# Designing a minibinder against a Peptidase C51 domain, edit by edit

The target is a Peptidase C51 domain-containing protein from a viral metagenome.

Target sequence: MGVAEVPSLMSASVDVARGQVGVREDPLNSNEGPQVDAYLRSVGMAPGLAWCAAFCYWCIREAWWWDHFGQDPPFIRTAWTPSIWSWAQGQGLEYWASPTDVHLGREVPDGALFLLHGSVEGVRRVNHVGFVAHLDVQRATIGTVEGNTNPAGSREGGGVYERERPLQDVYRFVMYGAGATGQQGAF

Starting minibinder, 64 residues: KISPSMLADYVQNARDMLGFVKQRSSPEEVDEEFLKLVRKSFTEEVVEALLEDPDFQALLEEAR

Predicted starting complex, target first:
């Protein structure tokens, strides 16, 4: 009859990311720490840099290695968030859903990446990335898992956190798992 | 140690960094600012590999 379901790469990746919630920078707000440095090292980068993209790569690689140990995941190795966007455009993996779209039934799958856009040194560009953990249709919000963030009021500093963000604040989504349905199986 | 696929990804990162530098710097500063950003961002091992890579060398020429 049916074959046991194999988790999609996106679903598996956000599960890995949930397992990292609680990782903190050490020293506080330093962009450093044993696990933070490991995220950056996975993408060839020195300690002390912004690491939200490196965190995403690390999680996707760990999920990929579950069934493809030692092989490169179908995702760009980077700590540079504009590179994720450039890569996604080149692969045709861009995705968007407005609050109206989701109220009308458009999906945002668990494990998709969300991108934020803003000013960096006077240049408008993608400046943050994280995982979608859950879509709340009625509120038009996403629950997220993110590295290199610090929720309002947290005295524990930057780290890996679960957050909630308005869908309207999202610049774009990246459907990296949709185009990579090969050996991990179809859905 | 650094696989061809790793190096290709690092070159693409550098290409996007060059684009950023061009947007925020005067043309005569791009060369210097680009290399500075690359050296600050990558580990020493990766920088050494990039400097030998023909596609990265093309980015350096573009920056000039």
């Amino acid at each position: 009859m049916g074959v046991a379901e194999v988790p999609s790469l996106m679903s598996a990746s956000v599960d890995v990311a949930r397992g990292q919630v609680g990782v903190r920078e050490d020293p506080l707000n330093s962009n450093e720490g044993p696990q933070v440095d490991a995220y950056l090292r996975s993408v060839g980068m020195a300690p002390g840099l912004a690491w939200c993209a490196a965190f995403c790569y690390w999680c996707i690689r760990e999920a990929w290695w579950w069934d493809h140990f030692g092989q490169d995941p179908p995702f760009i190795r980077t700590a540079w968030t504009p590179s994720i966007w450039s890569w996604a455009q080149g692969q045709g993996l861009e995705y968007w859903a407005s609050p109206t779209d989701v109220h009308l039934g458009r999906e945002v799958p668990d494990g998709a990446l969300f991108l934020l856009h803003g000013s960096v040194e006077g240049v408008r560009r993608v400046n943050h990335v994280g995982f979608v953990a859950h879509l709340d249709v009625q509120r038009a919000t996403i629950g997220t898992v993110e590295g290199n963030t610090n929720p309002a009021g947290s005295r524990e500093g930057g780290g890996v956190y679960e957050r909630e963000r308005p869908l309207q604040d999202v610049y774009r989504f990246v459907m990296y798992g949709a185009g990579a349905t090969g050996q991990q199986g179809a859905f | 140690k650094i696989s061809p696929s790793m190096l290709a990804d690092y070159v693409q990162n550098a290409r996007d960094m060059l684009g950023f530098v061009k947007q925020r710097s005067s043309p005569e500063e791009v060369d210097e600012e680009f290399l500075k950003l690359v050296r600050k961002s990558f580990t020493e091992e990766v920088v050494e590999a990039l400097l030998e890579d023909p596609d990265f060398q093309a980015l350096l020429e573009e920056a000039r």

Everything here is computed, not measured: a structure prediction model supplies the structures, and each effect comes from comparing its interface scores.

## Step 1: D9N and Y10Q

Our model suggests that D9N and Y10Q together strongly hinder recognition of the target. Both residues sit on the binder's first helix. D9 forms a salt bridge with the target's R77, and its side chain also hydrogen-bonds to that residue's backbone. Y10 lies against V43, G44 and R77. With both edits in place, the model no longer settles on a reliable arrangement, so the new contacts can't be read. One likely factor is charge: asparagine is close to aspartate in size but can't form a salt bridge with R77. The starting design remains the current lead.

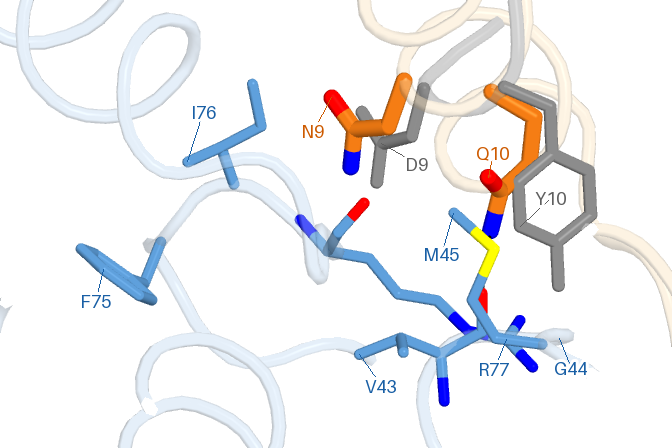
Close-up of D9N and Y10Q, with the old side chains in gray, the new ones in orange and the target's residues, including V43, G44 and R77, in blue. Throughout, dashed lines are the polar contacts of just the one model drawn; the discussion ignores those that don't recur across predictions.

## Step 2: L37P and K40R

What L37P and K40R produce, where the target is concerned, is predicted to be much weaker binding. Both positions are on helix 2, at the edge of the interface. L37 only grazes the target's W80, and P37 loses even that. K40 has slight contact with A46 and L49, and R40 keeps only the A46 part. The larger losses are on helix 1, where D9 and N13 each drop a hydrogen bond and Q23 comes away from V123. Proline tends to disrupt helices, which may be how an edit here disturbs contacts elsewhere. The lead is unchanged.

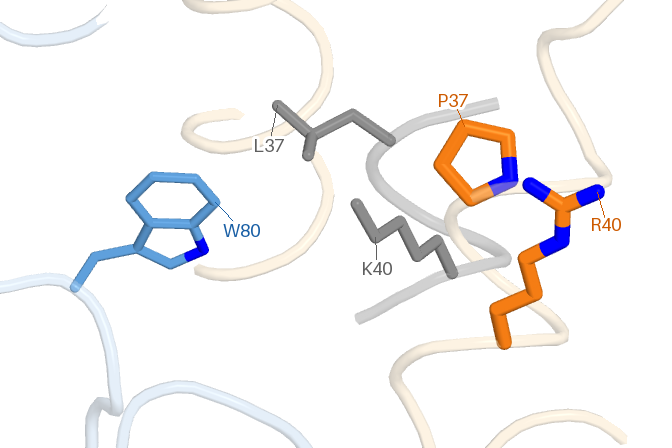
Close-up of L37P and K40R, with the target's W80.

## Step 3: M6I, N13A, R24F and V46I

The effect of M6I, N13A, R24F and V46I on binding is predicted to be strongly detrimental. Three of these residues are on helix 1. M6 rests on the target's R77, N13 hydrogen-bonds to T78, S83 and the backbone of R77, and R24 makes a salt bridge with E121. V46, on helix 3, touches G44. The model finds no dependable placement for the variant. Alanine can't replace the side-chain hydrogen bonds of N13, and phenylalanine can't pair with the charge on E121, so either change could contribute. The starting design still leads.

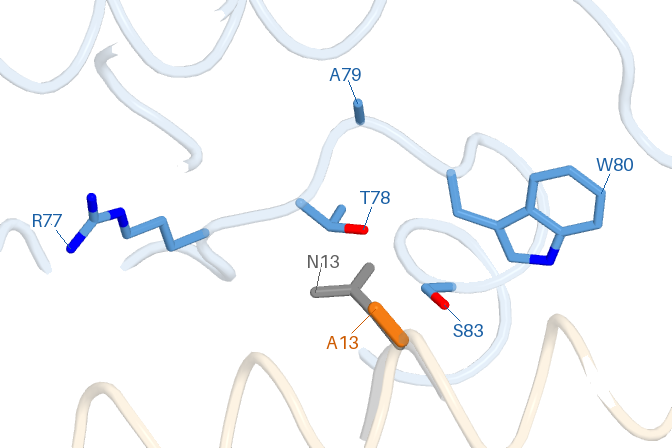
Close-up of N13A, with the target's R77, T78, W80 and S83.

## Step 4: S3T and R24K

S3T with R24K is likely an improvement, and a clear one in the predictions. S3 lies in the loop before helix 1 and has no lasting contact with the target, either as serine or as threonine. At position 24, lysine keeps arginine's salt bridge with the target's E121 and also packs against that residue. The contacts therefore point towards R24K, though the two edits are never tested apart. The simplest reading is that this spot needs a positive charge, and that lysine supplies it while fitting more closely. Both edits carry forward into a new lead.

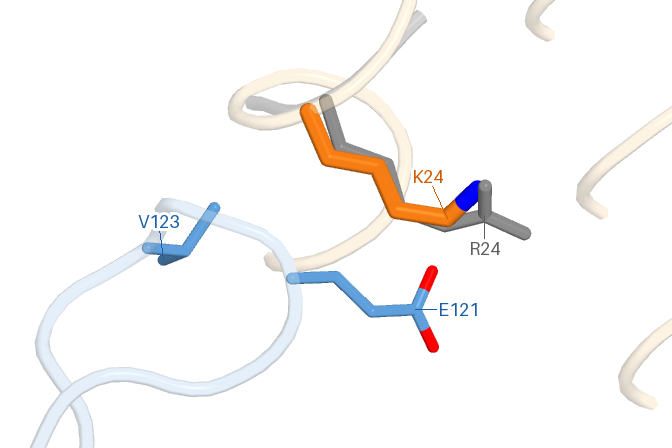
Close-up of R24K, with the target's E121 and V123.

## Step 5: Y10W and D31E

Our model suggests that Y10W and D31E together enhance recognition of the target. Position 10 returns, this time with a larger aromatic ring. W10 keeps tyrosine's packing against the target's V43, G44 and R77, and its side chain gains a hydrogen bond to the backbone of V43. D31, on helix 2, has no steady contact before or after. The visible gain is all at W10, probably because tryptophan offers both a broad surface and a polar N–H group, but D31E can't be ruled out as a contributor. The design with both edits becomes the current lead.

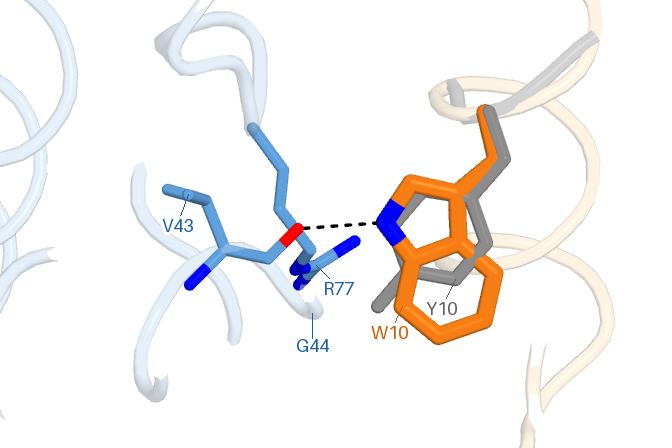
Close-up of Y10W, with the target's V43, G44 and R77.

## Step 6: E29K, S41T, T43L and E44P

What E29K, S41T, T43L and E44P produce, where the target is concerned, is predicted to be tighter binding. K29 on helix 2 and P44 on helix 3 touch nothing on the target, just like the residues they replace. The other two edits add contact. T41, at the end of helix 2, keeps a backbone-to-backbone hydrogen bond with A46 and now packs on M45 and L49. L43, in the next loop, keeps its backbone bond to G44 and packs on both G44 and M45. N13 also reaches M45. Extra nonpolar surface beside M45 is a plausible reason, although the four edits can't be separated. All four join the lead.

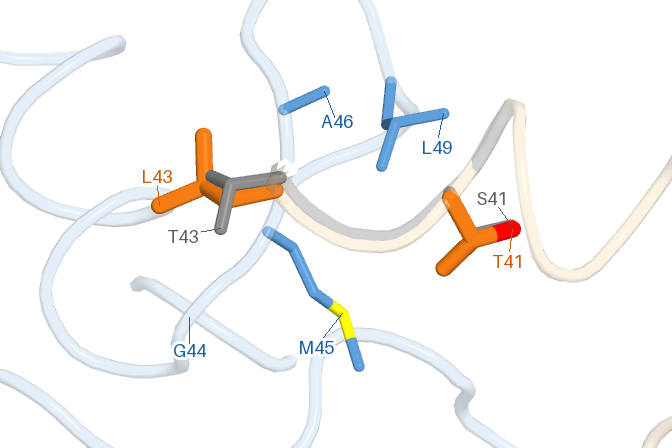
Close-up of S41T and T43L, with the target's G44, M45, A46 and L49.

## Step 7: N13I and L37K

The effect of N13I and L37K on binding is predicted to be strongly detrimental. In the lead, N13 packs on the target's M45 and T78, and hydrogen-bonds to T78 and the backbone of R77. I13 keeps the packing and adds W80, but loses both hydrogen bonds. K37 still lies against W80, as L37 does. More contact surface at position 13 evidently doesn't rescue the pair, and the lost polar bonds are the likeliest cause. The lead from step 6 stands.

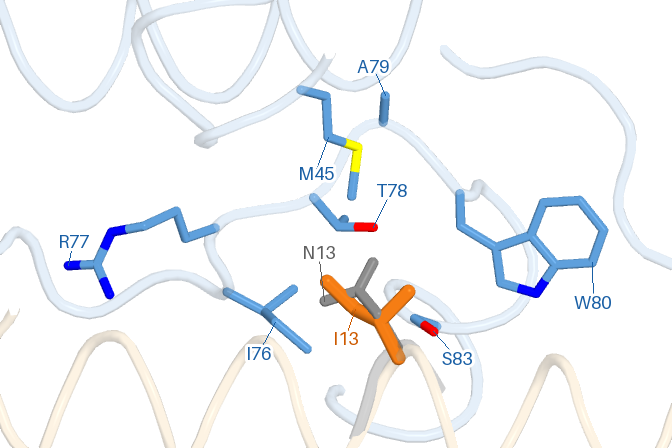
Close-up of N13I, with the target's M45, R77, T78 and W80.

## Step 8: D9N and F42M

D9N with F42M is likely a setback, and a large one. D9 now packs on the target's I76 as well as R77, while keeping its salt bridge and backbone hydrogen bond to R77. F42, in the loop after helix 2, packs on M45. The variant has no trustworthy predicted arrangement. As in step 1, the loss of negative charge opposite R77 offers a reason, but F42M may share the blame. Neither edit is kept.

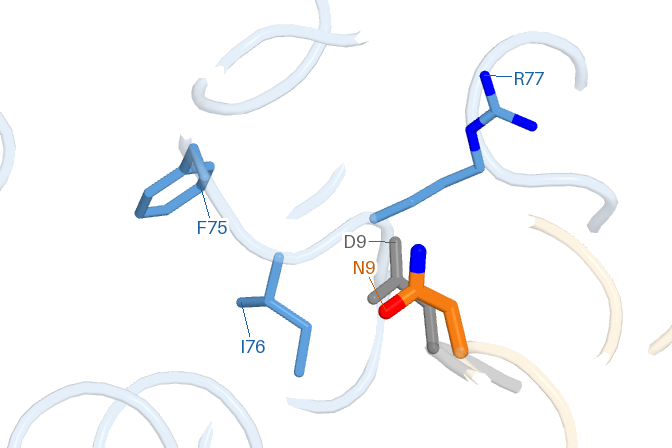
Close-up of D9N, with the target's F75, I76 and R77.

## Step 9: K24F, K40E, F42R and L43A

Our model suggests that K24F, K40E, F42R and L43A together severely hinder recognition of the target. K24 pairs with the target's E121, F42 and L43 cover M45, and K40 makes only passing contact with A46 and L49. The model can't place the edited binder dependably. Phenylalanine gives up the charge that meets E121, while F42R and L43A remove nonpolar surface near M45. Any of these may matter, and the step doesn't say which. The lead is unchanged.

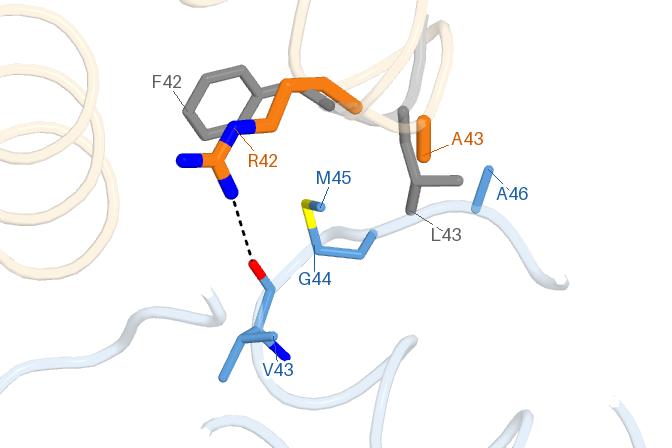
Close-up of F42R and L43A, with the target's G44 and M45.

## Step 10: M6P, N13F, L37M and L43I

What M6P, N13F, L37M and L43I produce, where the target is concerned, is predicted to be far weaker binding. P6 still packs on the target's R77, and I43 retains all of leucine's contacts. F13 packs on M45, A79 and W80 but makes none of asparagine's hydrogen bonds, and M37 loses steady contact with W80. Elsewhere, S5 loses its hydrogen bond to D72, D9 its salt bridge with R77, and Q12 its packing on I76. Swapping a polar side chain for a bulky aromatic one at position 13 is one likely source of trouble. The lead holds.

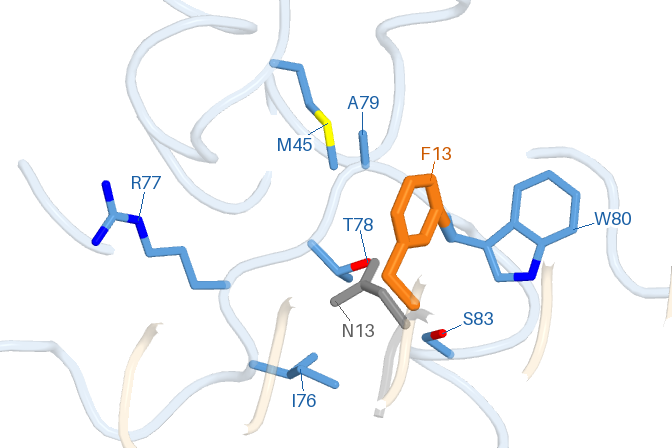
Close-up of N13F, with the target's M45, R77, T78, A79 and W80.

## Step 11: D9N and M17G

The effect of D9N and M17G on binding is predicted to be strongly detrimental. D9 plays the same part as before, bridging to the target's R77. M17, further along helix 1, packs on W80. Glycine has no side chain to cover that tryptophan, and it also tends to loosen helices. The model gives no reliable arrangement, so the two effects can't be told apart. The step 6 design continues to lead.

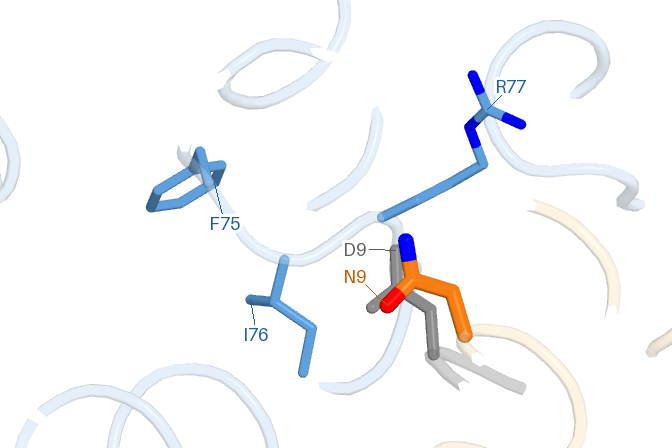
Close-up of D9N, with the target's F75, I76 and R77.

## Step 12: D16L and F42M

D16L with F42M is likely a major setback. On helix 1, D16 hydrogen-bonds to the target's S83 and S86 and packs on S83. L16 packs on P82 and S83 but makes no hydrogen bonds. M42 still packs on M45, as phenylalanine does. N13 picks up a bond to S83 but leaves M45, and Q12 leaves I76. A nonpolar side chain leaves the two serines without their polar partner, which probably hurts. The edits are dropped.

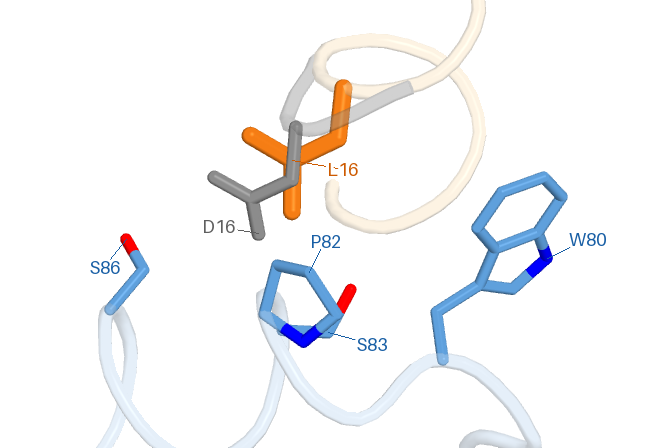
Close-up of D16L, with the target's P82, S83 and S86.

## Step 13: W10Y, D16V, F20L and L43V

Our model suggests that W10Y, D16V, F20L and L43V together greatly hinder recognition of the target. W10 contacts V43, G44 and R77, D16 bonds to S83 and S86, and L43 packs on G44 and M45. F20, on helix 1, covers the most ground, touching W80, V120, E121, V123 and R125. No clear arrangement emerges for the variant. All four replacements are smaller, so lost contact surface is a reasonable suspicion, but no single edit can be singled out. The lead stays put.

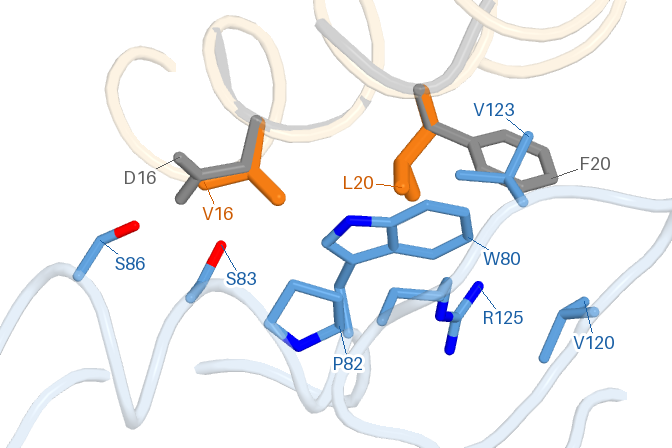
Close-up of D16V and F20L, with the variant laid onto the earlier design's pose, and the target's W80, S83, S86 and V123.

## Step 14: F42L and L43Y

What F42L and L43Y produce, where the target is concerned, is predicted to be much weaker binding. L42 still packs on the target's M45. Y43 keeps the backbone bond to G44 and spreads over R41, G44, M45, A46 and P47, more than leucine reaches. Meanwhile N13 comes off M45, K24 stops packing on E121 and V46 leaves G44. Tyrosine's bulk may push neighboring contacts out of place, though the contacts alone don't fully explain so large a drop. The lead remains.

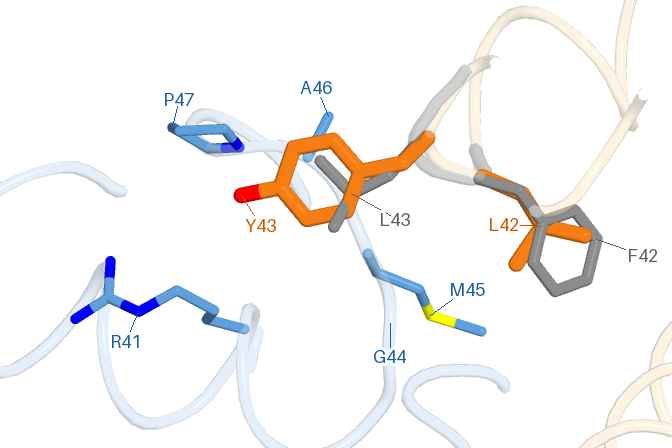
Close-up of F42L and L43Y, with the target's R41, G44, M45, A46 and P47.

## Step 15: D9R, N13D, Q23E and T41H

The effect of D9R, N13D, Q23E and T41H on binding is predicted to be strongly detrimental. D9 and N13 hold the target around R77 and T78, Q23 packs on V123, and T41 packs on M45 and L49. The model offers no dependable arrangement for the variant. D9R puts a positive charge where the lead faces the positive R77, so repulsion is a likely contributor, alongside three other untested suspects. None of the edits is adopted.

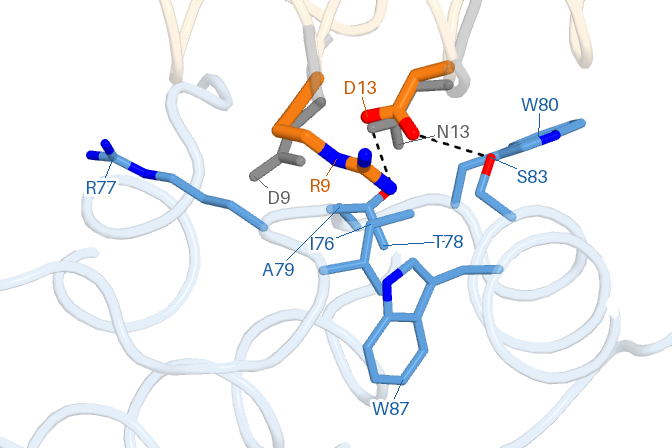
Close-up of N13D and D9R, with the target's I76, R77, T78 and S83.

## The final design

The best design is the one from step 6, predicted to bind far better than the starting minibinder. It carries S3T, Y10W, R24K, E29K, D31E, S41T, T43L and E44P.

Final minibinder: KITPSMLADWVQNARDMLGFVKQKSSPEKVEEEFLKLVRKTFLPEVVEALLEDPDFQALLEEAR

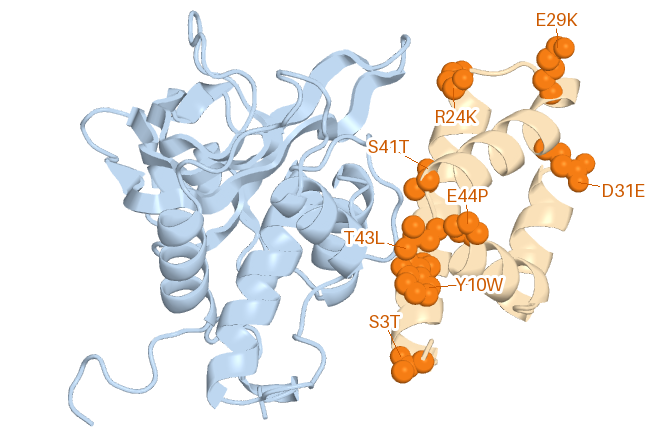
The whole final complex, with the target in pale blue, the binder in pale orange and the side chains that differ from the start shown as orange spheres.

## What this target wants from a binder

The predictions favor a first helix that alternates charged, polar and nonpolar contacts. Position 9 wants a negative charge facing the target's R77: asparagine and arginine both appear only in much weaker variants. Position 13 favors asparagine, whose hydrogen bonds to T78 and the backbone of R77 aren't matched by alanine, isoleucine or phenylalanine; aspartate also fares badly, in company with other edits. Position 16 favors aspartate beside S83 and S86 over leucine or valine. Position 24 wants a positive charge near E121, with lysine the favored choice and phenylalanine one to avoid.

Among the nonpolar contacts, position 10 favors a large aromatic, ideally tryptophan. M17 and F20 cover W80, and the predictions give no encouragement for shrinking them. Around M45, the lead pairs F42 with L43, and every replacement tried at either position comes with a large loss. At position 43 that includes larger, smaller and similarly sized side chains.

Most of these edits were made in groups, so the blame is often shared. The safest lesson is to keep the charges at 9 and 24 and the polar groups at 13 and 16, and to add nonpolar surface only where it doesn't replace them.